Engineer: The target is elongation factor 1-beta from a Candidatus Bathyarchaeota archaeon: MILKYFYVYLLSVRLGGLRLAKVVVSLKIFPADINISLEELREKVKSALPSYASIYKFEEEPIAFGLVALIAHVVLPENKAGGVDEVEKSIQNLKDVSDIQTIMVRRV

The starting nanobody, numbered sequentially along its chain, is: QVQLQESGGGLVQAGGSLRLSCAASGSVSKALFMTWYRQAPGKQREWVATMFRRGILMYASSVEGRFTLSRDNAKNTVYLQMNSLKPEDTAVYYCNLFKKGTFYWGQGTQVTVSS

Predicted structure:
């Protein structure tokens, strides 16, 4: 009887700590074409994300020939199985996206 | 990894034509763009023309109207048709491919336009 409650207590402490952890994935997004509006691309990226993920911020990086890459910093739960892969796939599947490159994955 | 091989260079008289080829030994279907650069002796490498994956073409003002990009996706090859050649077009021409954040370069092909 007492060992059951002690075990439940220890499990609760471990799970509590895990629920606080978040991950930021920084993705460089290459537009499919030079004439793609980055403002429209930002909105499409936001809308494509899974419900558990959100945009922390966007940045821009000039590439060449007037082409500009969009950098998306995406926040999601650390313990979401396959979460980073699902985020990447959702963005890669956009018509206006040619390629993505994962820059960084970090805890926050 | 992608390897690029340029071919089709040579010696030609002013007013003549050449067609350069850039053959890729890997998948070019995911490349965002392919670009021709050129470098004359003692000069910096100069942009010539770019083809984007979705078909947009860009040309340097010095070659627009004389040079034409095209491609054959079955052969993973991009072409640069060079017409009305001038001595100023004399250079080593380089093919470049941008894919997933990486630039890939060929070895270059010499084009010499005599007056």
């Amino acid at each position: 009887m007492i060992l059951k409650y002690f075990y439940v207590y220890l499990l609760s402490v471990r799970l509590g700590g895990l629920r606080l952890a978040k991950v930021v994935v920084s993705l460089k997004i290459f537009p499919a074409d030079i004439n793609i509006s980055l403002e429209e691309l930002r909105e499409k990226v936001k809308s494509a994300l899974p419900s558990y993920a959100s945009i922390y911020k966007f940045e821009e990086e000039p590439i060449a020939f007037g082409l500009v890459a969009l950098i998306a910093h995406v926040v999601l739960p650390e313990n979401k199985a396959g979460g980073v892969d699902e985020v990447e796939k959702s963005i890669q599947n956009l018509k206006d996206v040619s390629d993505i490159q994962t820059i960084m994955v970090r805890r926050v | 990894q992608v390897q690029l091989q340029e071919s089709g260079g040579g010696l030609v008289q002013a007013g003549g034509s050449l067609r350069l080829s850039c053959a890729a030994s890997g998948s070019v279907s995911k490349a965002l763009f392919m670009t021709w650069y050129r470098q004359a002796p003692g000069k910096q490498r100069e942009w010539v023309a770019t083809m984007f994956r979705r078909g947009i073409l860009m040309y340097a003002s010095s070659v627009e109207g004389r040079f034409t990009l095209s491609r054959d996706n079955a052969k993973n090859t991009v072409y640069l048709q060079m017409n009305s050649l001038k001595p100023e077009d004399t250079a080593v021409y380089y093919c470049n491919l941008f894919k997933k954040g990486t630039f890939y370069w060929g070895q270059g092909t010499q084009v010499t336009v005599s007056s």

Analyst: Every structure and outcome here is a model's prediction, untested by experiment.

Engineer: The first mutant changes the binder's T to K at position 35 in CDR1 and G to S at 101 in CDR3. The threonine rests on target F65; the glycine grazes target F30 and Q101. Does it bind less or more avidly?

Analyst: Far less avidly, by prediction, with no reliable pose. Lysine's charge may suit the nonpolar F65 poorly, though either edit could be responsible.

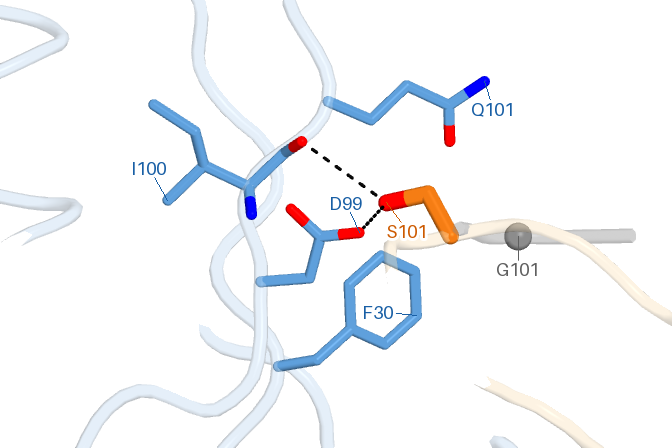
G to S at 101 near target F30 and Q101, with old side chains gray, new ones orange and target residues blue. In every panel, a dashed line is a polar contact in that particular model; the text goes by what most predictions agree on, which may be fewer bonds.

Engineer: Again from the start, take F to K at 52 in CDR2, which contacts target I34, and G to Y at 101. Stronger or weaker?

Analyst: Predicted to be much weaker, without a trustworthy pose. Lysine may forfeit hydrophobic packing, or tyrosine may not fit where glycine does.

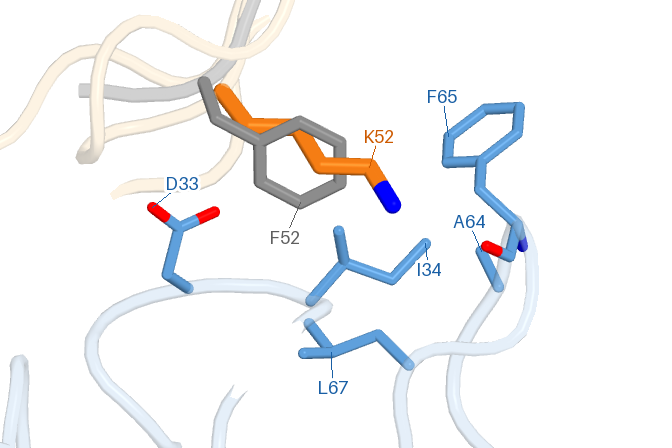
F to K at 52, overlaid on the earlier pose, near target I34 and F65.

Engineer: How do F to L at 33 and K to L at 99 rank? The phenylalanine meets target F65 and L67; the lysine has no steady partner.

Analyst: Above the start in predicted binding, so this becomes the working design. L33 keeps both contacts and L99 makes none. Binder F52 gains target F65 and binder F103 gains target I63, while binder I56 leaves target D33 and I34. The smaller leucine may let its neighbours settle closer, but neither edit is isolated.

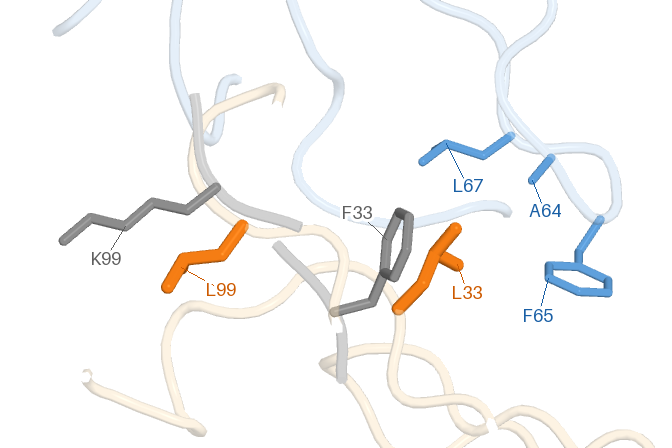
F to L at 33 and K to L at 99, with target F65 and L67.

Engineer: True or false: M to Y at 58 with T to R at 102 costs binding. The methionine now skims target F65; the threonine has no lasting contact.

Analyst: True, a large loss is predicted. Y58 reaches target I34 and R102 finds no partner. Binder R53 and R54 even gain contacts, so the contacts don't explain it.

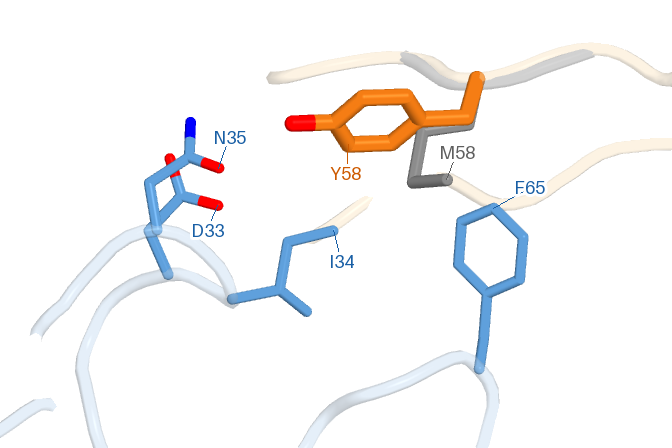
M to Y at 58, with the old binder overlaid on the new pose, near target I34 and F65.

Engineer: In CDR2, are T to L at 50 and R to Q at 54 bad news? The threonine touches target F65; the arginine forms a salt bridge with target D33.

Analyst: No, good news: predicted binding rises, and the working design takes both. L50 lies against F65, and Q54 against target D33 and I34. Leucine plausibly suits the aromatic ring better, and the gain comes despite losing the salt bridge and binder L33's contact with target L67.

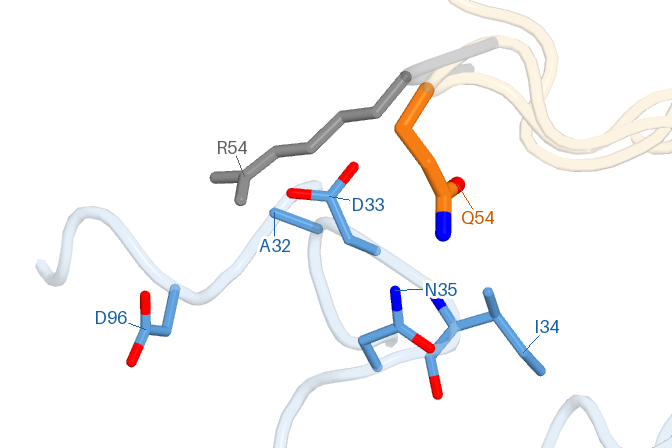
R to Q at 54 beside target D33 and I34.

Engineer: Next are L to I at 32, which packs against target F30 and L67, and K to R at 100, which has a backbone hydrogen bond with target Q101. Less or more avid?

Analyst: Less avid in the model. I32 keeps only L67, and R100 contacts target D99 instead of Q101. New hydrogen bonds from binder R53 and Q54 don't compensate. Isoleucine's earlier branching may keep it from reaching F30.

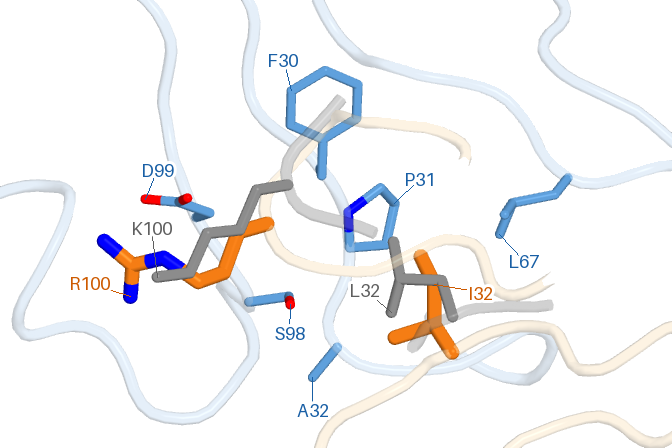
L to I at 32 and K to R at 100, near target F30, L67 and D99.

Engineer: Do F to D at 98 and K to F at 100 strengthen or weaken binding? The ring at 98 spans target F30, I63 and L67.

Analyst: They are predicted to weaken it greatly, leaving the pose uncertain. Aspartate probably puts charge on a hydrophobic patch, though position 100 may contribute.

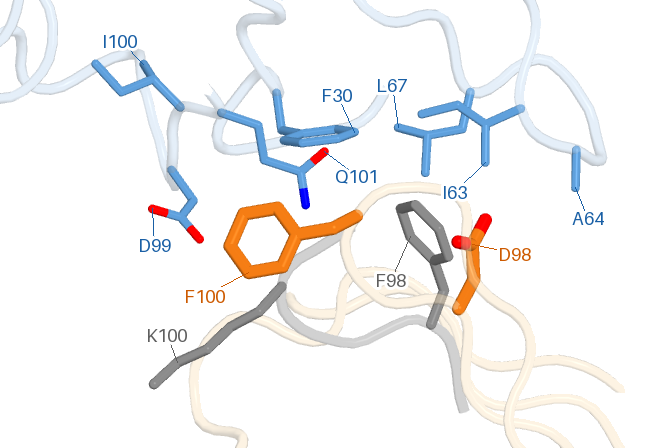
F to D at 98 and K to F at 100, overlaid on the earlier pose, near target F30, I63 and D99.

Engineer: Where would you rank L to F at 32, beside target F30 and L67, with F to L at 103, which leans on target I63?

Analyst: Far below the working design in predicted binding, with no dependable pose. A ring may crowd position 32, while leucine may fall short of I63.

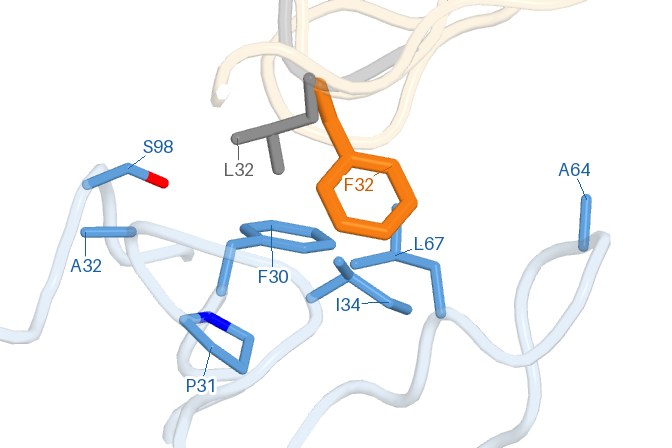
L to F at 32, overlaid on the earlier pose, near target F30 and L67.

Engineer: True or false: L to E at 50 with I to L at 56 loses binding. Position 50 covers target F65; 56 only brushes target I34 and N35.

Analyst: True, the predicted loss is large and the pose unresolved. Burying glutamate against F65 seems likelier to hurt than the conservative swap.

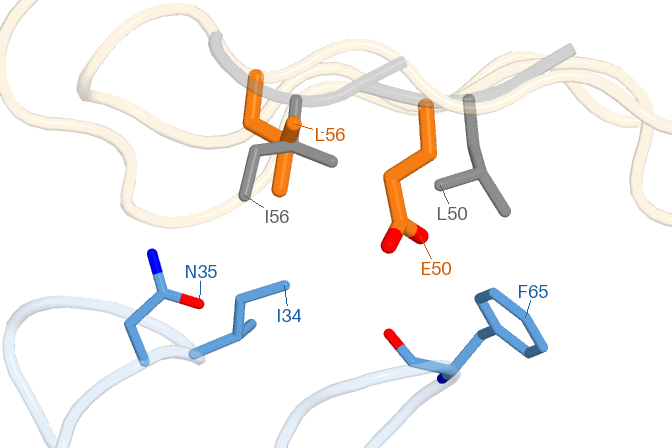
L to E at 50 and I to L at 56, near target I34, N35 and F65.

Engineer: Is there trouble in K to R at 30 with Q to N at 54? The CDR1 lysine has no steady contact; the glutamine touches target D33 and I34.

Analyst: No, predicted binding improves, and both join the working design. R30 forms a salt bridge with target D99 and a hydrogen bond to target S98's backbone, while N54 keeps only D33. Arginine's broad charged tip can serve both partners, a plausible but unisolated source of the gain.

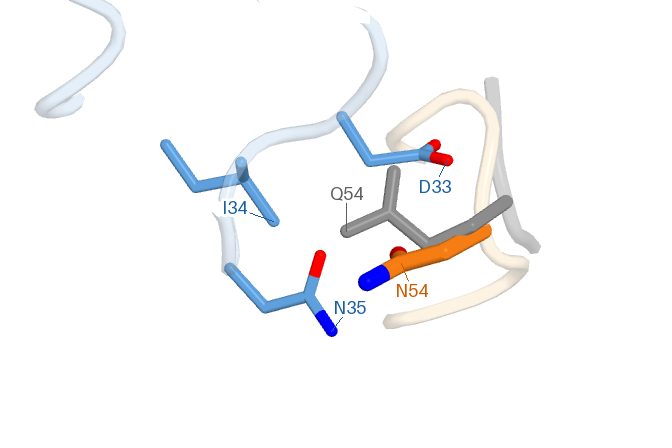
Q to N at 54 beside target D33 and I34.

Engineer: Consider T to Y at 35, now barely reaching target F65, and F to W at 52, which touches target I34 and F65. More avid or less?

Analyst: Much less, the model predicts. Y35 meets F65, W52 adds target L67, and binder F103 adds target A64, but binder L33 loses F65. The bigger rings may displace a well-fitted neighbour.

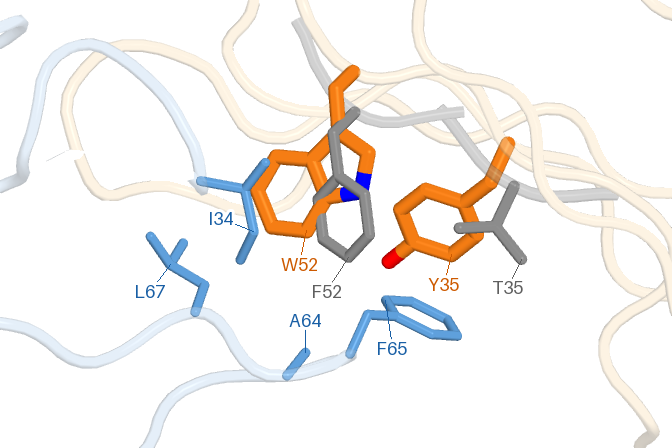
T to Y at 35 and F to W at 52, around target I34, F65 and L67.

Engineer: R to Y at 30 edits the partner of target S98 and D99, and F to L at 103 that of target I63. Stronger or weaker?

Analyst: Predicted to be far weaker. Neither new residue holds a contact, and binder F98 loses target L67. The backbone bond to target Q101 shifts from binder K100 to G101. Losing both the charge pair and the ring's reach probably matters.

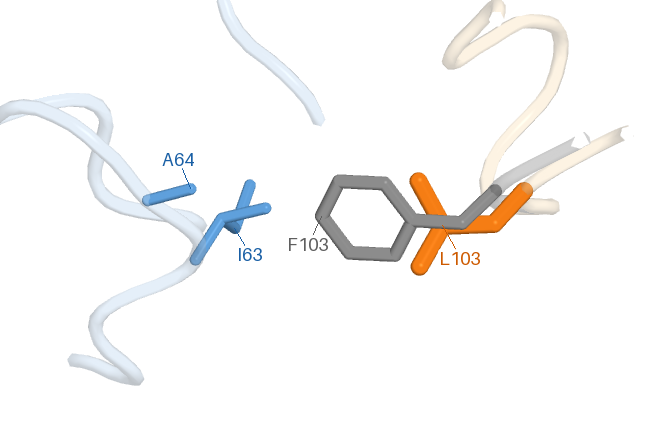
F to L at 103 near target I63 and A64.

Engineer: How does the mutant with N to K at 54 and F to Y at 103 rank? The old residues touch target D33 and I63, respectively.

Analyst: Far below the working design, by prediction. K54 touches D33 without a salt bridge. Y103 trades packing for a hydrogen bond to I63's backbone, and binder F98 loses target L67. The hydroxyl may disturb the hydrophobic fit.

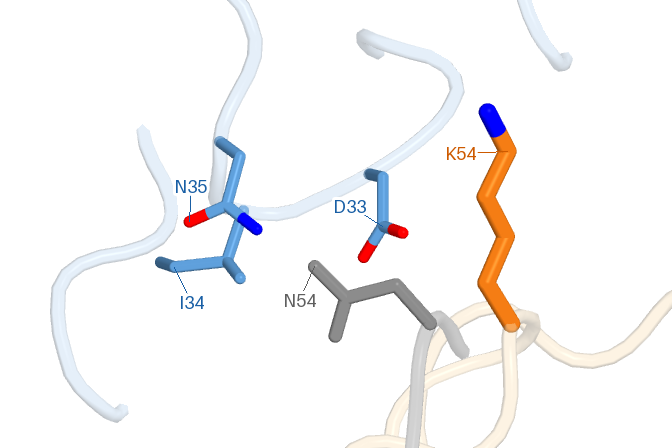
N to K at 54 beside target D33.

Engineer: True or false: L to F at 33 with F to Y at 98 sacrifices binding. The leucine contacts target F65; the phenylalanine contacts target F30, I63 and L67.

Analyst: True, predicted binding falls sharply. F33 spreads across target I63, A64, F65 and L67, but Y98 loses L67 and binder F103 loses I63. The added bulk may push CDR3 out of place.

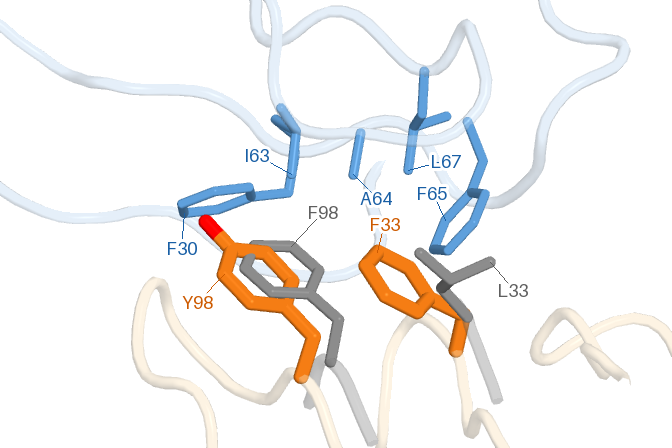
L to F at 33 and F to Y at 98, among target F30, I63, F65 and L67.

Engineer: Are L to A at 33 and F to Q at 52 bad news? Both old residues touch target F65, and 52 also touches target I34.

Analyst: Yes, predicted binding suffers badly, and no convincing pose emerges. One smaller and one polar side chain probably leave F65 poorly covered.

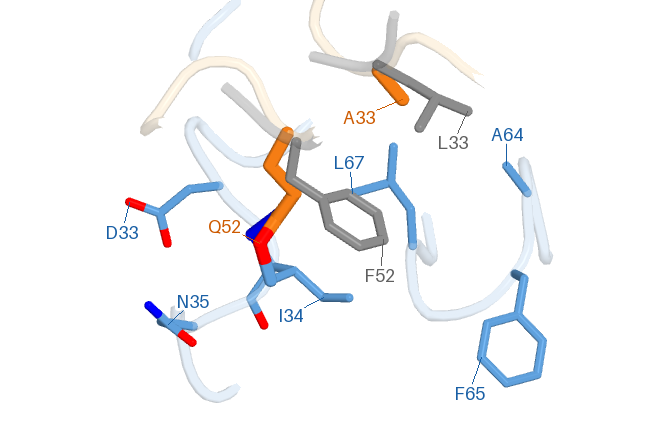
L to A at 33 and F to Q at 52, overlaid on the earlier pose, near target I34 and F65.

Engineer: Take R to I at 53, which grazes target A32 and S98, and K to W at 100, which touches target D99 and bonds with Q101. Less or more avid?

Analyst: Far less avid, as modelled. I53 stays peripheral, and W100 keeps the backbone bond but loses D99. Binder F98 loses target L67, though binder T35 and N54 gain contacts. Removing positive charge near the acidic D99 may contribute.

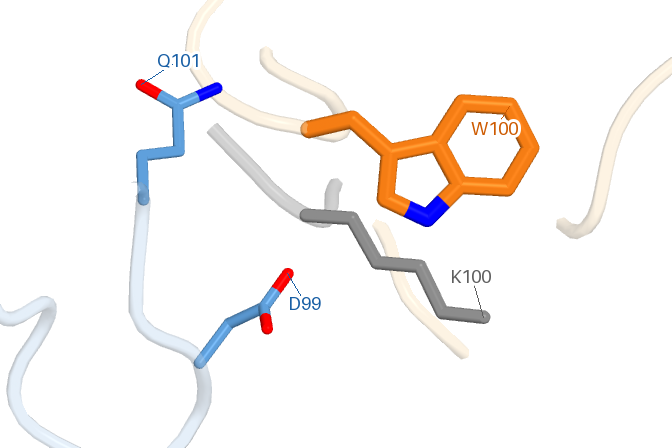
K to W at 100 beside target D99 and Q101.

Engineer: Which design is best overall?

Analyst: The working design with R30, L33, L50, N54 and L99, which has a confident pose and far better predicted binding than the start: QVQLQESGGGLVQAGGSLRLSCAASGSVSRALLMTWYRQAPGKQREWVALMFRNGILMYASSVEGRFTLSRDNAKNTVYLQMNSLKPEDTAVYYCNLFLKGTFYWGQGTQVTVSS

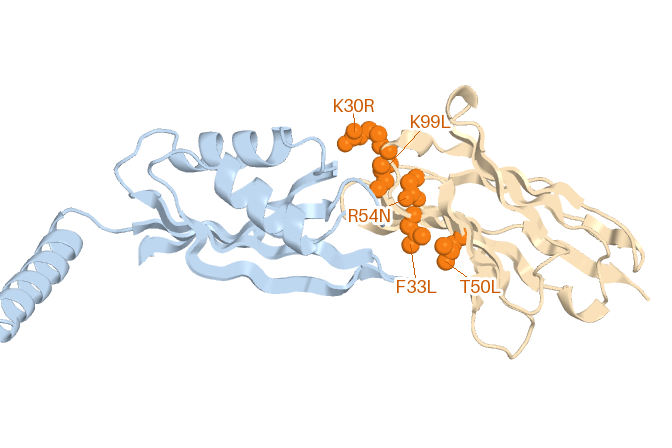
The final complex, with the target pale blue, the binder pale orange and changed side chains as orange spheres.

Engineer: What does this target want from a binder?

Analyst: The predictions favor close-fitting hydrophobic side chains at the centre. Binder L33, L50, F52 and framework W47 surround target F65, with F52 also reaching target I34. Binder L32 and F98 cover target F30 and L67, while F98 and F103 share target I63.

At the edges, they favor binder R30 and K100 near target D99, and a small neutral amide at 54 beside target D33. They disfavor charge at binder positions 35, 50, 52 and 98, larger rings around F65, and replacing F98 or F103, even with tyrosine. Extra contacts alone are no guarantee, and because every edit comes paired, these single-position preferences remain inferences.